Substitutions in a nanobody directed at head completion nuclease

A phenylalanine in a loop just beyond a helix marked the site on head completion nuclease that this nanobody was modelled against. Around it lay other hydrophobic side chains, interspersed with lysines, arginines and glutamates. Every structure described here was computed, and every verdict on binding came from a prediction about the interface, with nothing measured.

Target sequence: MAGRNTIKTKFECRNPAKYVGDPSNIICRSSWERFFASNLDNNPQVEKWASEEIAIKYVSPKDGEVHRYFVDFLVKFKSGKVVLVEVKPFGQTQPPQKPKKNSNKAVARYHEEYMTFAVNQAKWHAAREFCKRNGFTFEVVTENELRKLGMPI

Starting nanobody: QVQLVESGGGLVQPGGSLRLSCAASGSNFNNYIIGWYRQAPGKQRELVAHIVLGEITNYADSVKGRFTISRDNAKNTVYLQMNSLKPEDTAVYYCNERRVWLRGVPDNDDEPDESWGQGTQVTVSS

Folding the sequences together gives this model.
């Protein structure tokens, strides 16, 4: 749902002093991430933010090996709260439905969707543990939160 | 080969100040979350303050407004300025660094993920 293809567009922030990292090299990979980044940039309660600047190690259920993934955003509010944010469609936070038909195509699609779900769950478990150790909060932002922020989706 | 060396602890009266120092190892100081934890007798070690991505400071609620974490990259040193000290601040203070992986910075899998200093005693007593 979010970003049918990877769309590598540079995000031009209006408040580069708020950005942690190189503000001339902010890459948004979907319209949802672009909208969220714009919200962070313009929000006066956001002191600092970063996009895909920090990676977290997790164990992938695909191969049992340690992998890294970059969290979509890190946000520091003026209150002092630090939040790591992953932007994801709500459907991808839920287990996929088993297929009604036993066709090879339907079963293969279900297995692929289930593996994607399992990988995301492993990443987010690792992210929650990382946040616990560092006094951060981890949040998954879906279309529900984006609509509340004013995105017309 | 000294990795994390704390200094600046001591005995101080309530309301006083101390400045802790942590000389940190490594050539890329900004690749770590670095800061201070403390442990009082009979209690678990708790976060006091740390610096994330070299810019983002984070504080425990119990010290916010009284403690300030800062760094000097030229000296690879992190400081904890502790003002308005209270008896409940009495603890061994430990310097800690944790690896984070940054965009555009090579991964070094041979480095330990976390390092701790030996600790320095802070005692706030009348």
């Amino acid at each position: 749902m979010a970003g049918r293809n990877t769309i590598k567009t540079k995000f031009e922030c209006r408040n580069p002093a708020k950005y942690v990292g190189d503000p001339s090299n902010i890459i948004c990979r979907s319209s949802w991430e672009r909208f969220f980044a714009s919200n962070l940039d313009n929000n006066p309660q956001v002191e600092k933010w970063a996009s895909e600047e920090i990676a977290i190690k997790y164990v992938s259920p695909k191969d049992g090996e340690v992998h890294r993934y970059f969290v979509d955003f890190l946000v520091k509010f003026k209150s002092g709260k630090v939040v790591l944010v992953e932007v994801k469609p709500f459907g991808q936070t839920q287990p996929p439905q088993k297929p009604k038909k036993n066709s090879n195509k339907a079963v293969a699609r279900y297995h692929e969707e289930y593996m994607t779900f399992a990988v995301n769950q492993a990443k987010w478990h690792a992210a929650r543990e990382f946040c616990k150790r560092n006094g951060f909060t981890f949040e998954v932002v879906t279309e529900n939160e984006l609509r509340k922020l004013g995105m017309p989706i | 080969q000294v990795q994390l060396v704390e200094s600046g602890g001591g005995l101080v009266q309530p309301g006083g100040s101390l400045r802790l120092s942590c000389a940190a190892s490594g050539s890329n100081f900004n690749n770590y979350i670095i800061g201070w934890y403390r442990q009082a007798p009979g209690k678990q070690r708790e976060l006091v303050a740390h610096i994330v991505l070299g810019e983002i400071t984070n504080y425990a609620d119990s010290v916010k407004g009284r403690f300030t974490i800062s760094r000097d990259n030229a000296k690879n040193t992190v400081y904890l300025q502790m003002n308005s000290l209270k008896p409940e601040d009495t603890a061994v203070y430990y310097c800690n660094e944790r690896r984070v992986w940054l965009r555009g910075v090579p991964d070094n899998d041979d480095e330990p993920d976390e390092s701790w200093g030996q600790g320095t005693q802070v005692t706030v007593s009348s």

Residues are numbered sequentially along each chain, without an antibody numbering scheme. The loop phenylalanine was the target's Phe136. In the starting model, the nanobody's CDR2 lay across it and reached the target's Val20, Leu74 and Lys76, while CDR1 met the target's Phe130. CDR3 ran from the target helix bearing Arg133 and Asn134 to Glu53, Lys57 and Arg68. At each step a script altered the incumbent, the best design so far, and the variant was compared with it. All substitutions were in the nanobody.

The first step combined Glu55→Asp in CDR2 with Val100→Pro in CDR3, and the variant scored far below the incumbent. Glu55 had rested against the target's Val20 and formed a salt bridge with its Lys48, while Val100 had touched the target's Ile54 and Phe130. The variant could not be placed reliably on the target. Aspartate has a shorter reach and proline restricts the backbone, but the two effects could not be separated.

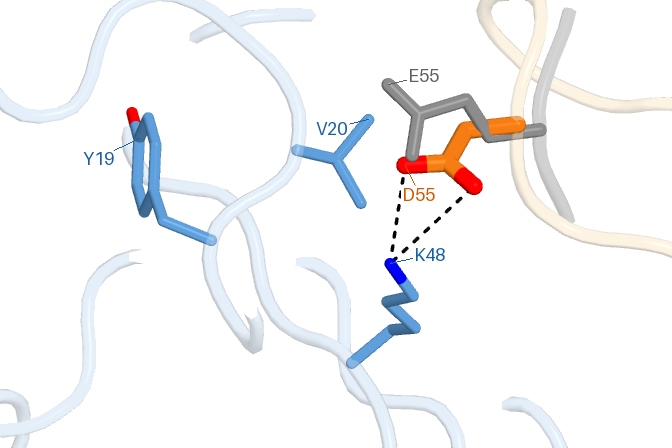
Glu55→Asp near the target's Tyr19, Val20 and Lys48, with the old side chain gray, the new one orange and target residues blue. Dashes in these pictures mark polar contacts in a single prediction; some don't hold up in repeat predictions, and the text doesn't count them.

Leu102→Asn, in CDR3, left the score essentially unchanged and was not kept. The leucine had only grazed the target's Glu53 and Phe70, and the asparagine settled against Glu53. A hydrophobic side chain apparently contributed little there.

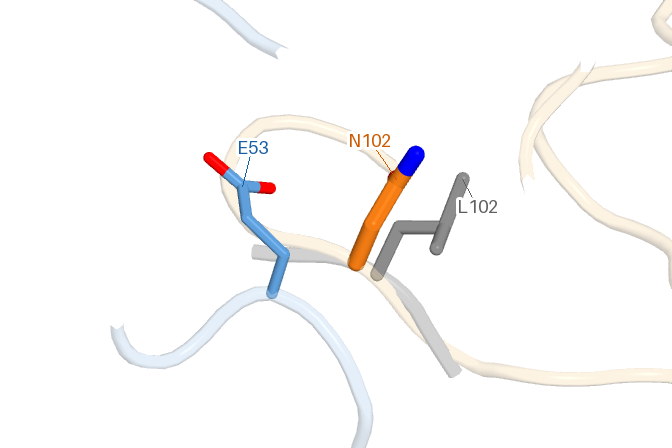
Leu102→Asn beside the target's Glu53.

With Glu55→Ser, the modelled interaction was about as strong as before, and the incumbent stayed. Serine gave up the salt bridge to the target's Lys48 and only brushed its Val20. The ion pair therefore seemed dispensable, as those exposed to water often are.

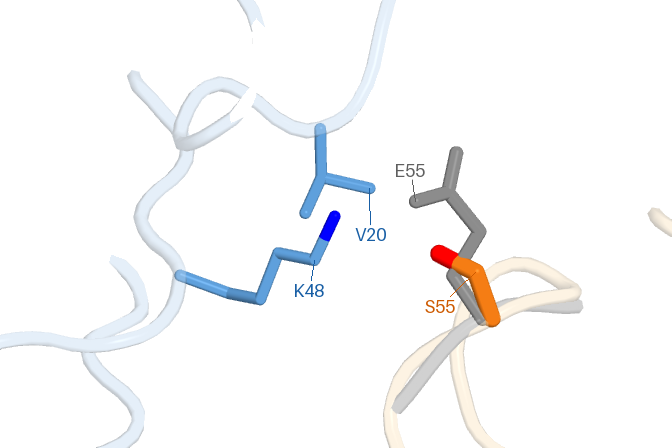
Glu55→Ser with the target's Val20 and Lys48.

Val52→Trp, in CDR2, scored level with the incumbent and was set aside. Valine had contacted the target's Phe136, and the larger ring reached its Ile54 and Leu74 as well. Nearby, the nanobody's Ile56 lost the target's Val20, and a backbone hydrogen bond to the target's Lys76 passed from nanobody Thr57 to Glu55. The added contact may have been offset by this rearrangement.

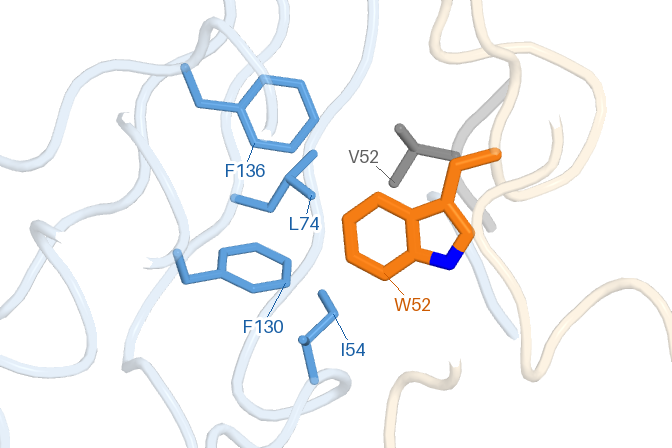
Val52→Trp among the target's Ile54, Leu74, Phe130 and Phe136.

Leu102→Gln made no appreciable difference to the score and was not retained. Like leucine, glutamine skimmed the target's Glu53 and Phe70. The neighbouring nanobody Arg103 gained a salt bridge to the target's Glu52 but also approached its like-charged Arg29. Position 102 again looked peripheral.

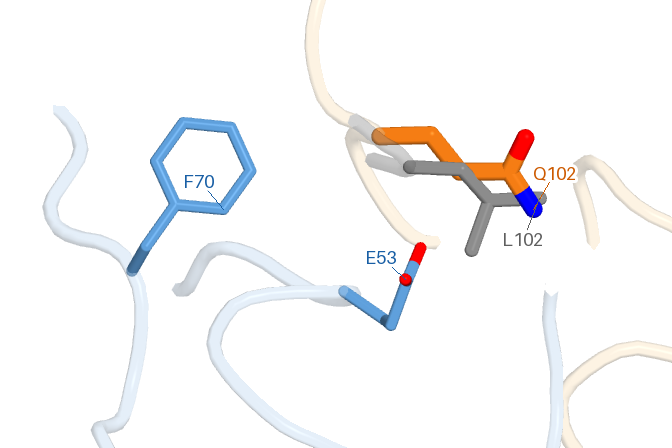
Leu102→Gln near the target's Glu53 and Phe70.

Together, Ile56→Met in CDR2 and Val100→Ala in CDR3 were predicted to destabilize the complex. Methionine kept the target's Leu74 and Lys76 but exchanged Val20 for Val82, and alanine kept the target's Ile54 but lost Phe130. Hydrogen bonds from the nanobody's His50 and Asn58 to the target's Asn134 backbone also disappeared, as did one from nanobody Thr57 to target Lys76. Either substitution could have loosened the fit.

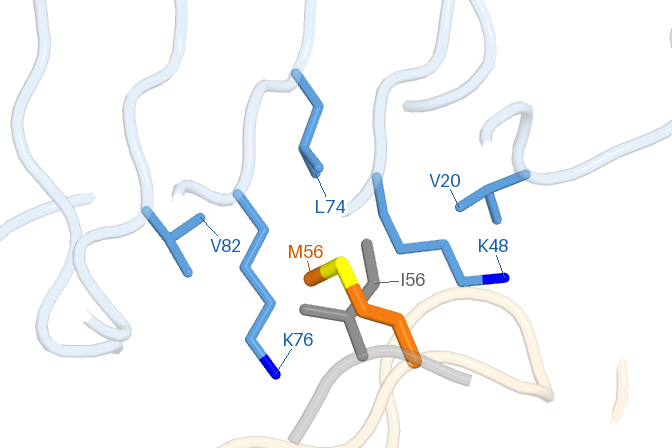
Ile56→Met amid the target's Val20, Lys48, Leu74, Lys76 and Val82.

Thr57→Leu, in CDR2, scored above the incumbent and took its place. Threonine had bonded to the target's Lys76 through both backbone and side chain, and leucine preserved only the backbone hydrogen bond. The hydroxyl was evidently unnecessary, but the contacts did not explain the gain.

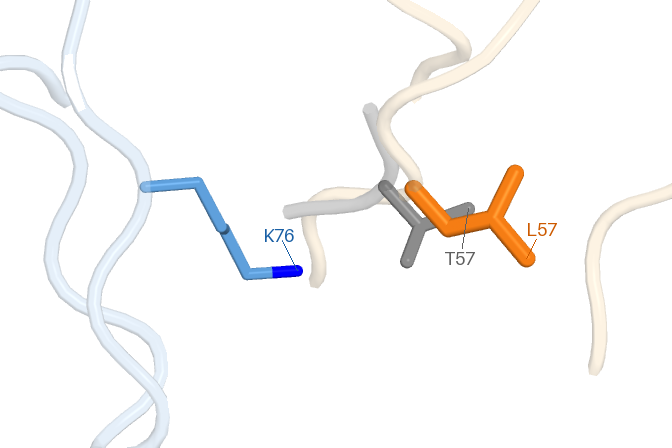
Thr57→Leu next to the target's Lys76.

The modelled interaction became weaker with Leu53→Phe in CDR2. Both side chains lay against the target's Val20 and Ile54, so the contacts gave no clear cause. The rigid ring may have suited these branched aliphatic partners less well than leucine did.

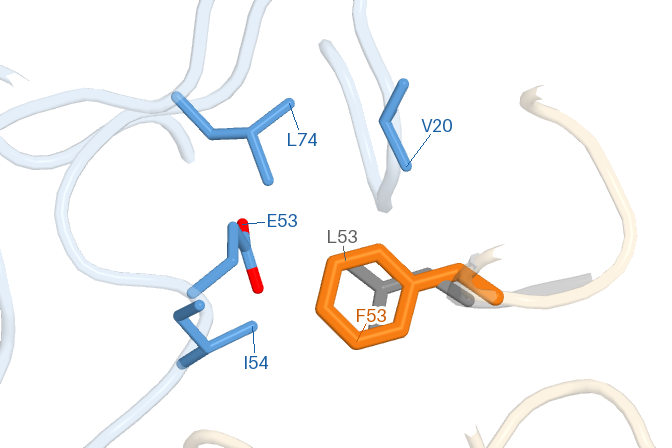
Leu53→Phe with the target's Val20, Glu53, Ile54 and Leu74.

Glu55→Trp was predicted to destabilize the complex severely. Tryptophan replaced the salt bridge with packing against the target's Lys48 and also met its Val20 and Leu74. However, the nanobody's Leu53 and Ile56 both lost the target's Val20, and nanobody His50 lost the target's Phe136. Since serine had been tolerated, the likely problem was bulk that displaced neighbours, more than the missing charge.

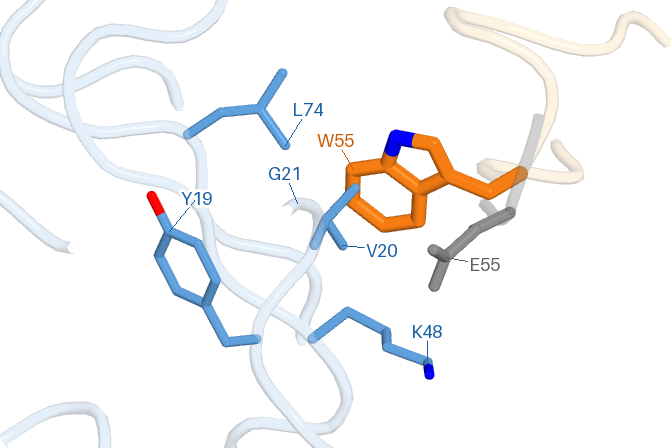
Glu55→Trp near the target's Val20, Lys48 and Leu74.

After Arg103→Ile in CDR3, the score fell far below the incumbent's. Arginine had formed a salt bridge with the target's Glu53 and a hydrogen bond to the backbone of its Asn25. Isoleucine could supply neither, and no dependable binding arrangement emerged. This polar patch appeared to suit a long, positively charged side chain.

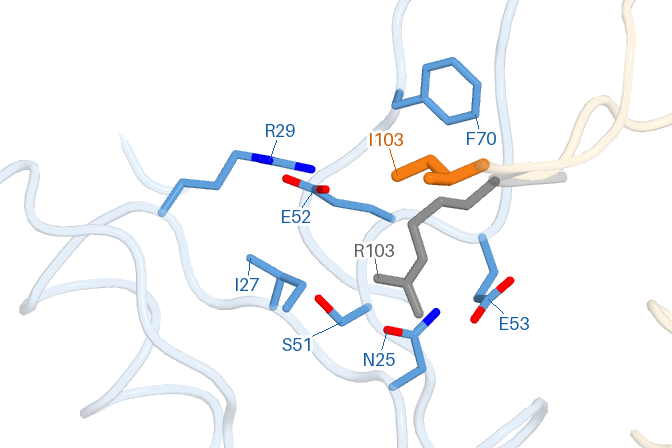
Arg103→Ile beside the target's Asn25, Glu52 and Glu53.

The CDR3 pair Leu102→Asn and Asp107→Pro was predicted to stabilize the complex, and it joined Leu57 in a new incumbent. Asn102 made only slight contact with the target's Glu53. Pro107 stayed against the target's Arg68, although aspartate's salt bridge to it was gone. Elsewhere, nanobody Arg99 moved away from the target's like-charged Lys57, nanobody Arg103 drew close to the target's Glu52 and Arg29, and nanobody Trp101 lost its backbone hydrogen bond to target Ala55. The earlier neutral result for Asn102 pointed toward proline, perhaps through a stiffer loop, but proline was never tried alone.

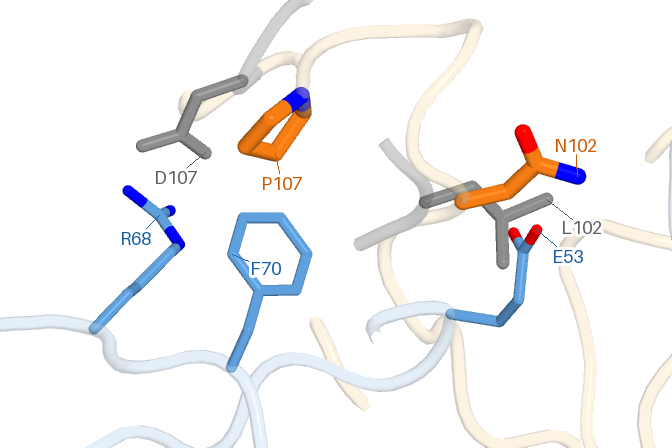
Leu102→Asn and Asp107→Pro with the target's Glu53, Arg68 and Phe70.

Ile56→Tyr made the modelled interaction much weaker. Isoleucine had nestled among the target's Val20, Leu74 and the hydrocarbon stems of Lys48 and Lys76. The tyrosine variant had no trustworthy placement, so its contacts could not be read. A long aromatic side chain with a polar tip plausibly did not fit that space.

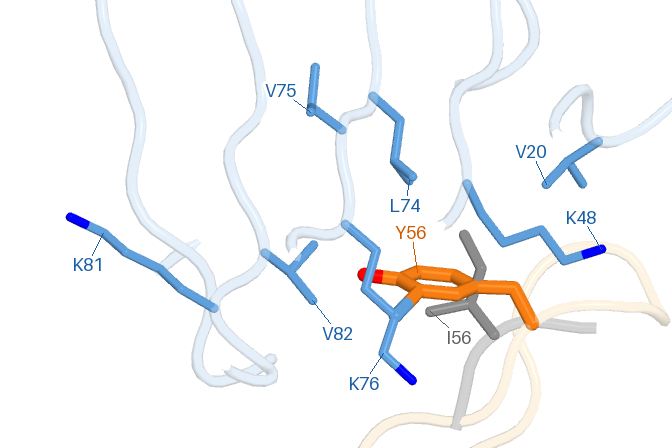
Ile56→Tyr among the target's Val20, Lys48, Leu74 and Lys76.

A variant carrying Val100→Ile and Asp109→Ala, both in CDR3, scored below the incumbent. Isoleucine held the target's Ile54 but lost Phe130, and alanine gave up a salt bridge to the target's Arg68 without finding a lasting partner. Nanobody Trp101 regained its backbone bond to target Ala55, which evidently did not compensate. Either loss might have been responsible.

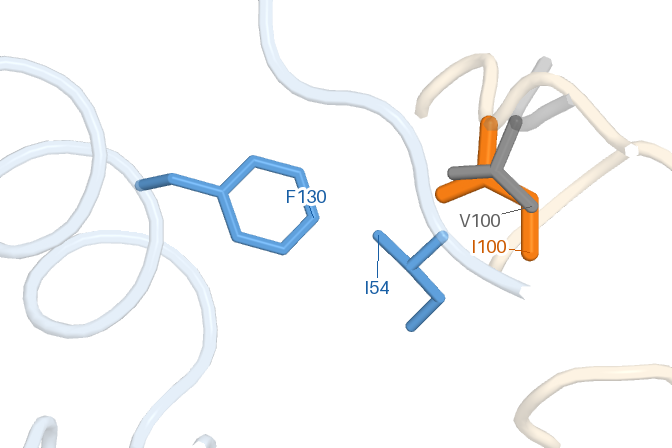
Val100→Ile with the target's Ile54 and Phe130.

Combining Asn58→Gly in CDR2 with Arg103→Ile in CDR3 was predicted to destabilize the complex greatly. Asn58 had hydrogen-bonded to the target's Asn134 backbone, and Arg103 had by then paired with the target's Glu52 and lain against its Phe70. The prediction settled on no convincing complex. Ile103 alone had already produced such a result, so little could be learned about glycine at position 58.

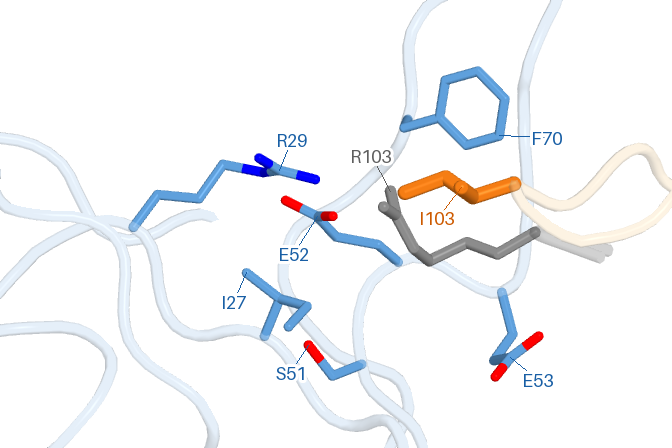
Arg103→Ile near the target's Arg29, Glu52, Glu53 and Phe70.

Arg103→Gly weakened the modelled interaction. The salt bridge to the target's Glu52 and the contact with its Phe70 vanished, leaving a faint touch on its Glu53. Removing the charge near the target's Arg29 was apparently no compensation. The penalty was smaller than with isoleucine, which suggested that a branched hydrophobic group added a cost beyond the loss of arginine.

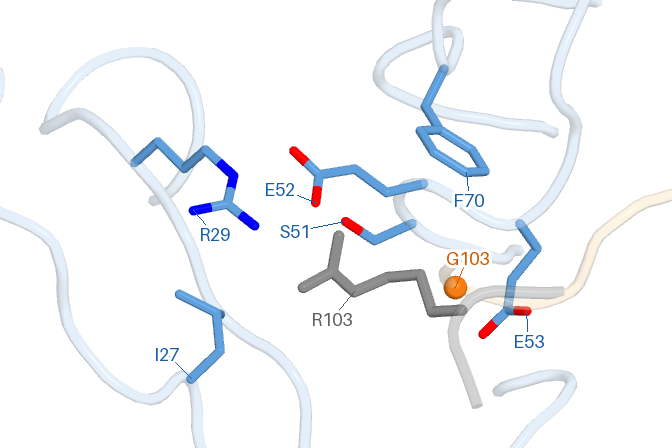
Arg103→Gly with the target's Arg29, Glu52, Glu53 and Phe70.

The adjacent CDR2 substitutions Val52→Thr and Leu53→Asp scored far below the incumbent. Valine had covered the target's Phe136 and leucine its Val20, and the variant could not be positioned with confidence. Burying a hydroxyl or carboxylate against such surfaces costs bonds to water, a likely explanation, although the share of each substitution remained unknown.

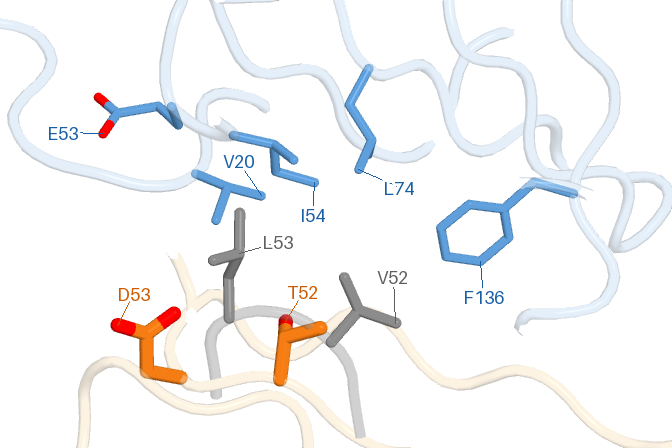
Val52→Thr and Leu53→Asp, laid onto the incumbent's pose, with the target's Val20, Ile54, Leu74 and Phe136.

With Arg98→Gln in CDR3, the modelled interaction grew stronger, and the variant became the incumbent. Arginine had touched the target's Phe130 but held a positive charge close to its Arg133. Glutamine gave up that contact and hydrogen-bonded to the target's Asn134. Relieving the repulsion while keeping a polar group probably accounted for the gain.

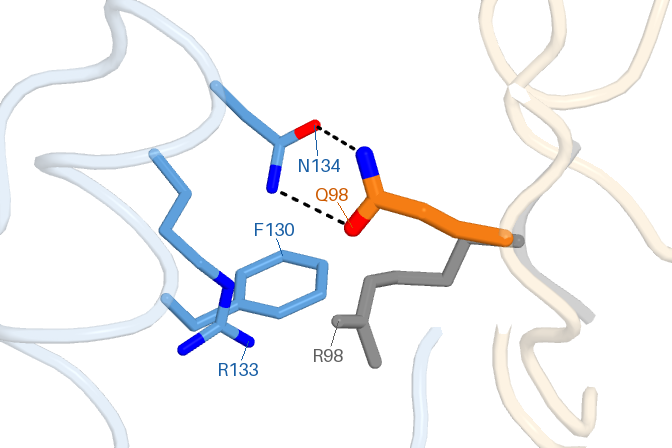
Arg98→Gln beside the target's Phe130, Arg133 and Asn134.

This variant was the best overall. It carried Thr57→Leu, Arg98→Gln, Leu102→Asn and Asp107→Pro, scored far above the starting nanobody, and had a confidently predicted interface.

Final nanobody: QVQLVESGGGLVQPGGSLRLSCAASGSNFNNYIIGWYRQAPGKQRELVAHIVLGEILNYADSVKGRFTISRDNAKNTVYLQMNSLKPEDTAVYYCNEQRVWNRGVPPNDDEPDESWGQGTQVTVSS

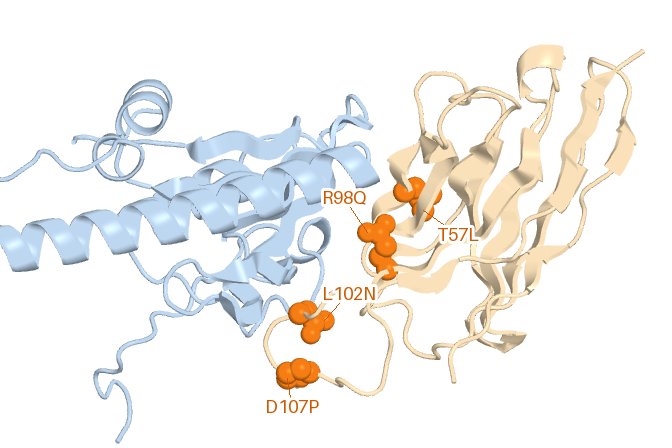
The final complex, with the target pale blue, the nanobody pale orange and the side chains that differ from the start shown as orange spheres.

Overall, the predictions favored hydrophobic cover for the target's Val20, Ile54, Leu74, Phe130 and Phe136, supplied by the nanobody's Ile33, Val52, Leu53, Ile56 and Val100. Aromatic replacements were unfavorable at nanobody positions 53, 55 and 56 and merely neutral at 52, and making 52 and 53 polar together was strongly disfavored. Val100 was changed only in pairs, so its own requirements remained uncertain. Leucine was preferred to threonine at nanobody position 57, where the backbone bonded to the target's Lys76.

Among the polar contacts, the models favored arginine at nanobody position 103, facing the target's Glu52 and Glu53, and a neutral amide at 98, near the target's Arg133 and Asn134. The nanobody's Tyr37, His50 and Asn58 bonded to the target backbone at those last two residues, though none was tested alone. Proline at nanobody position 107 was favored in the company of Asn102, while 102 itself was permissive and 55 could do without its charge. The predictions argued chiefly against crowding CDR2, putting polar groups on the hydrophobic patch, removing the nanobody's Arg103 and setting a positive charge beside the target's Arg133.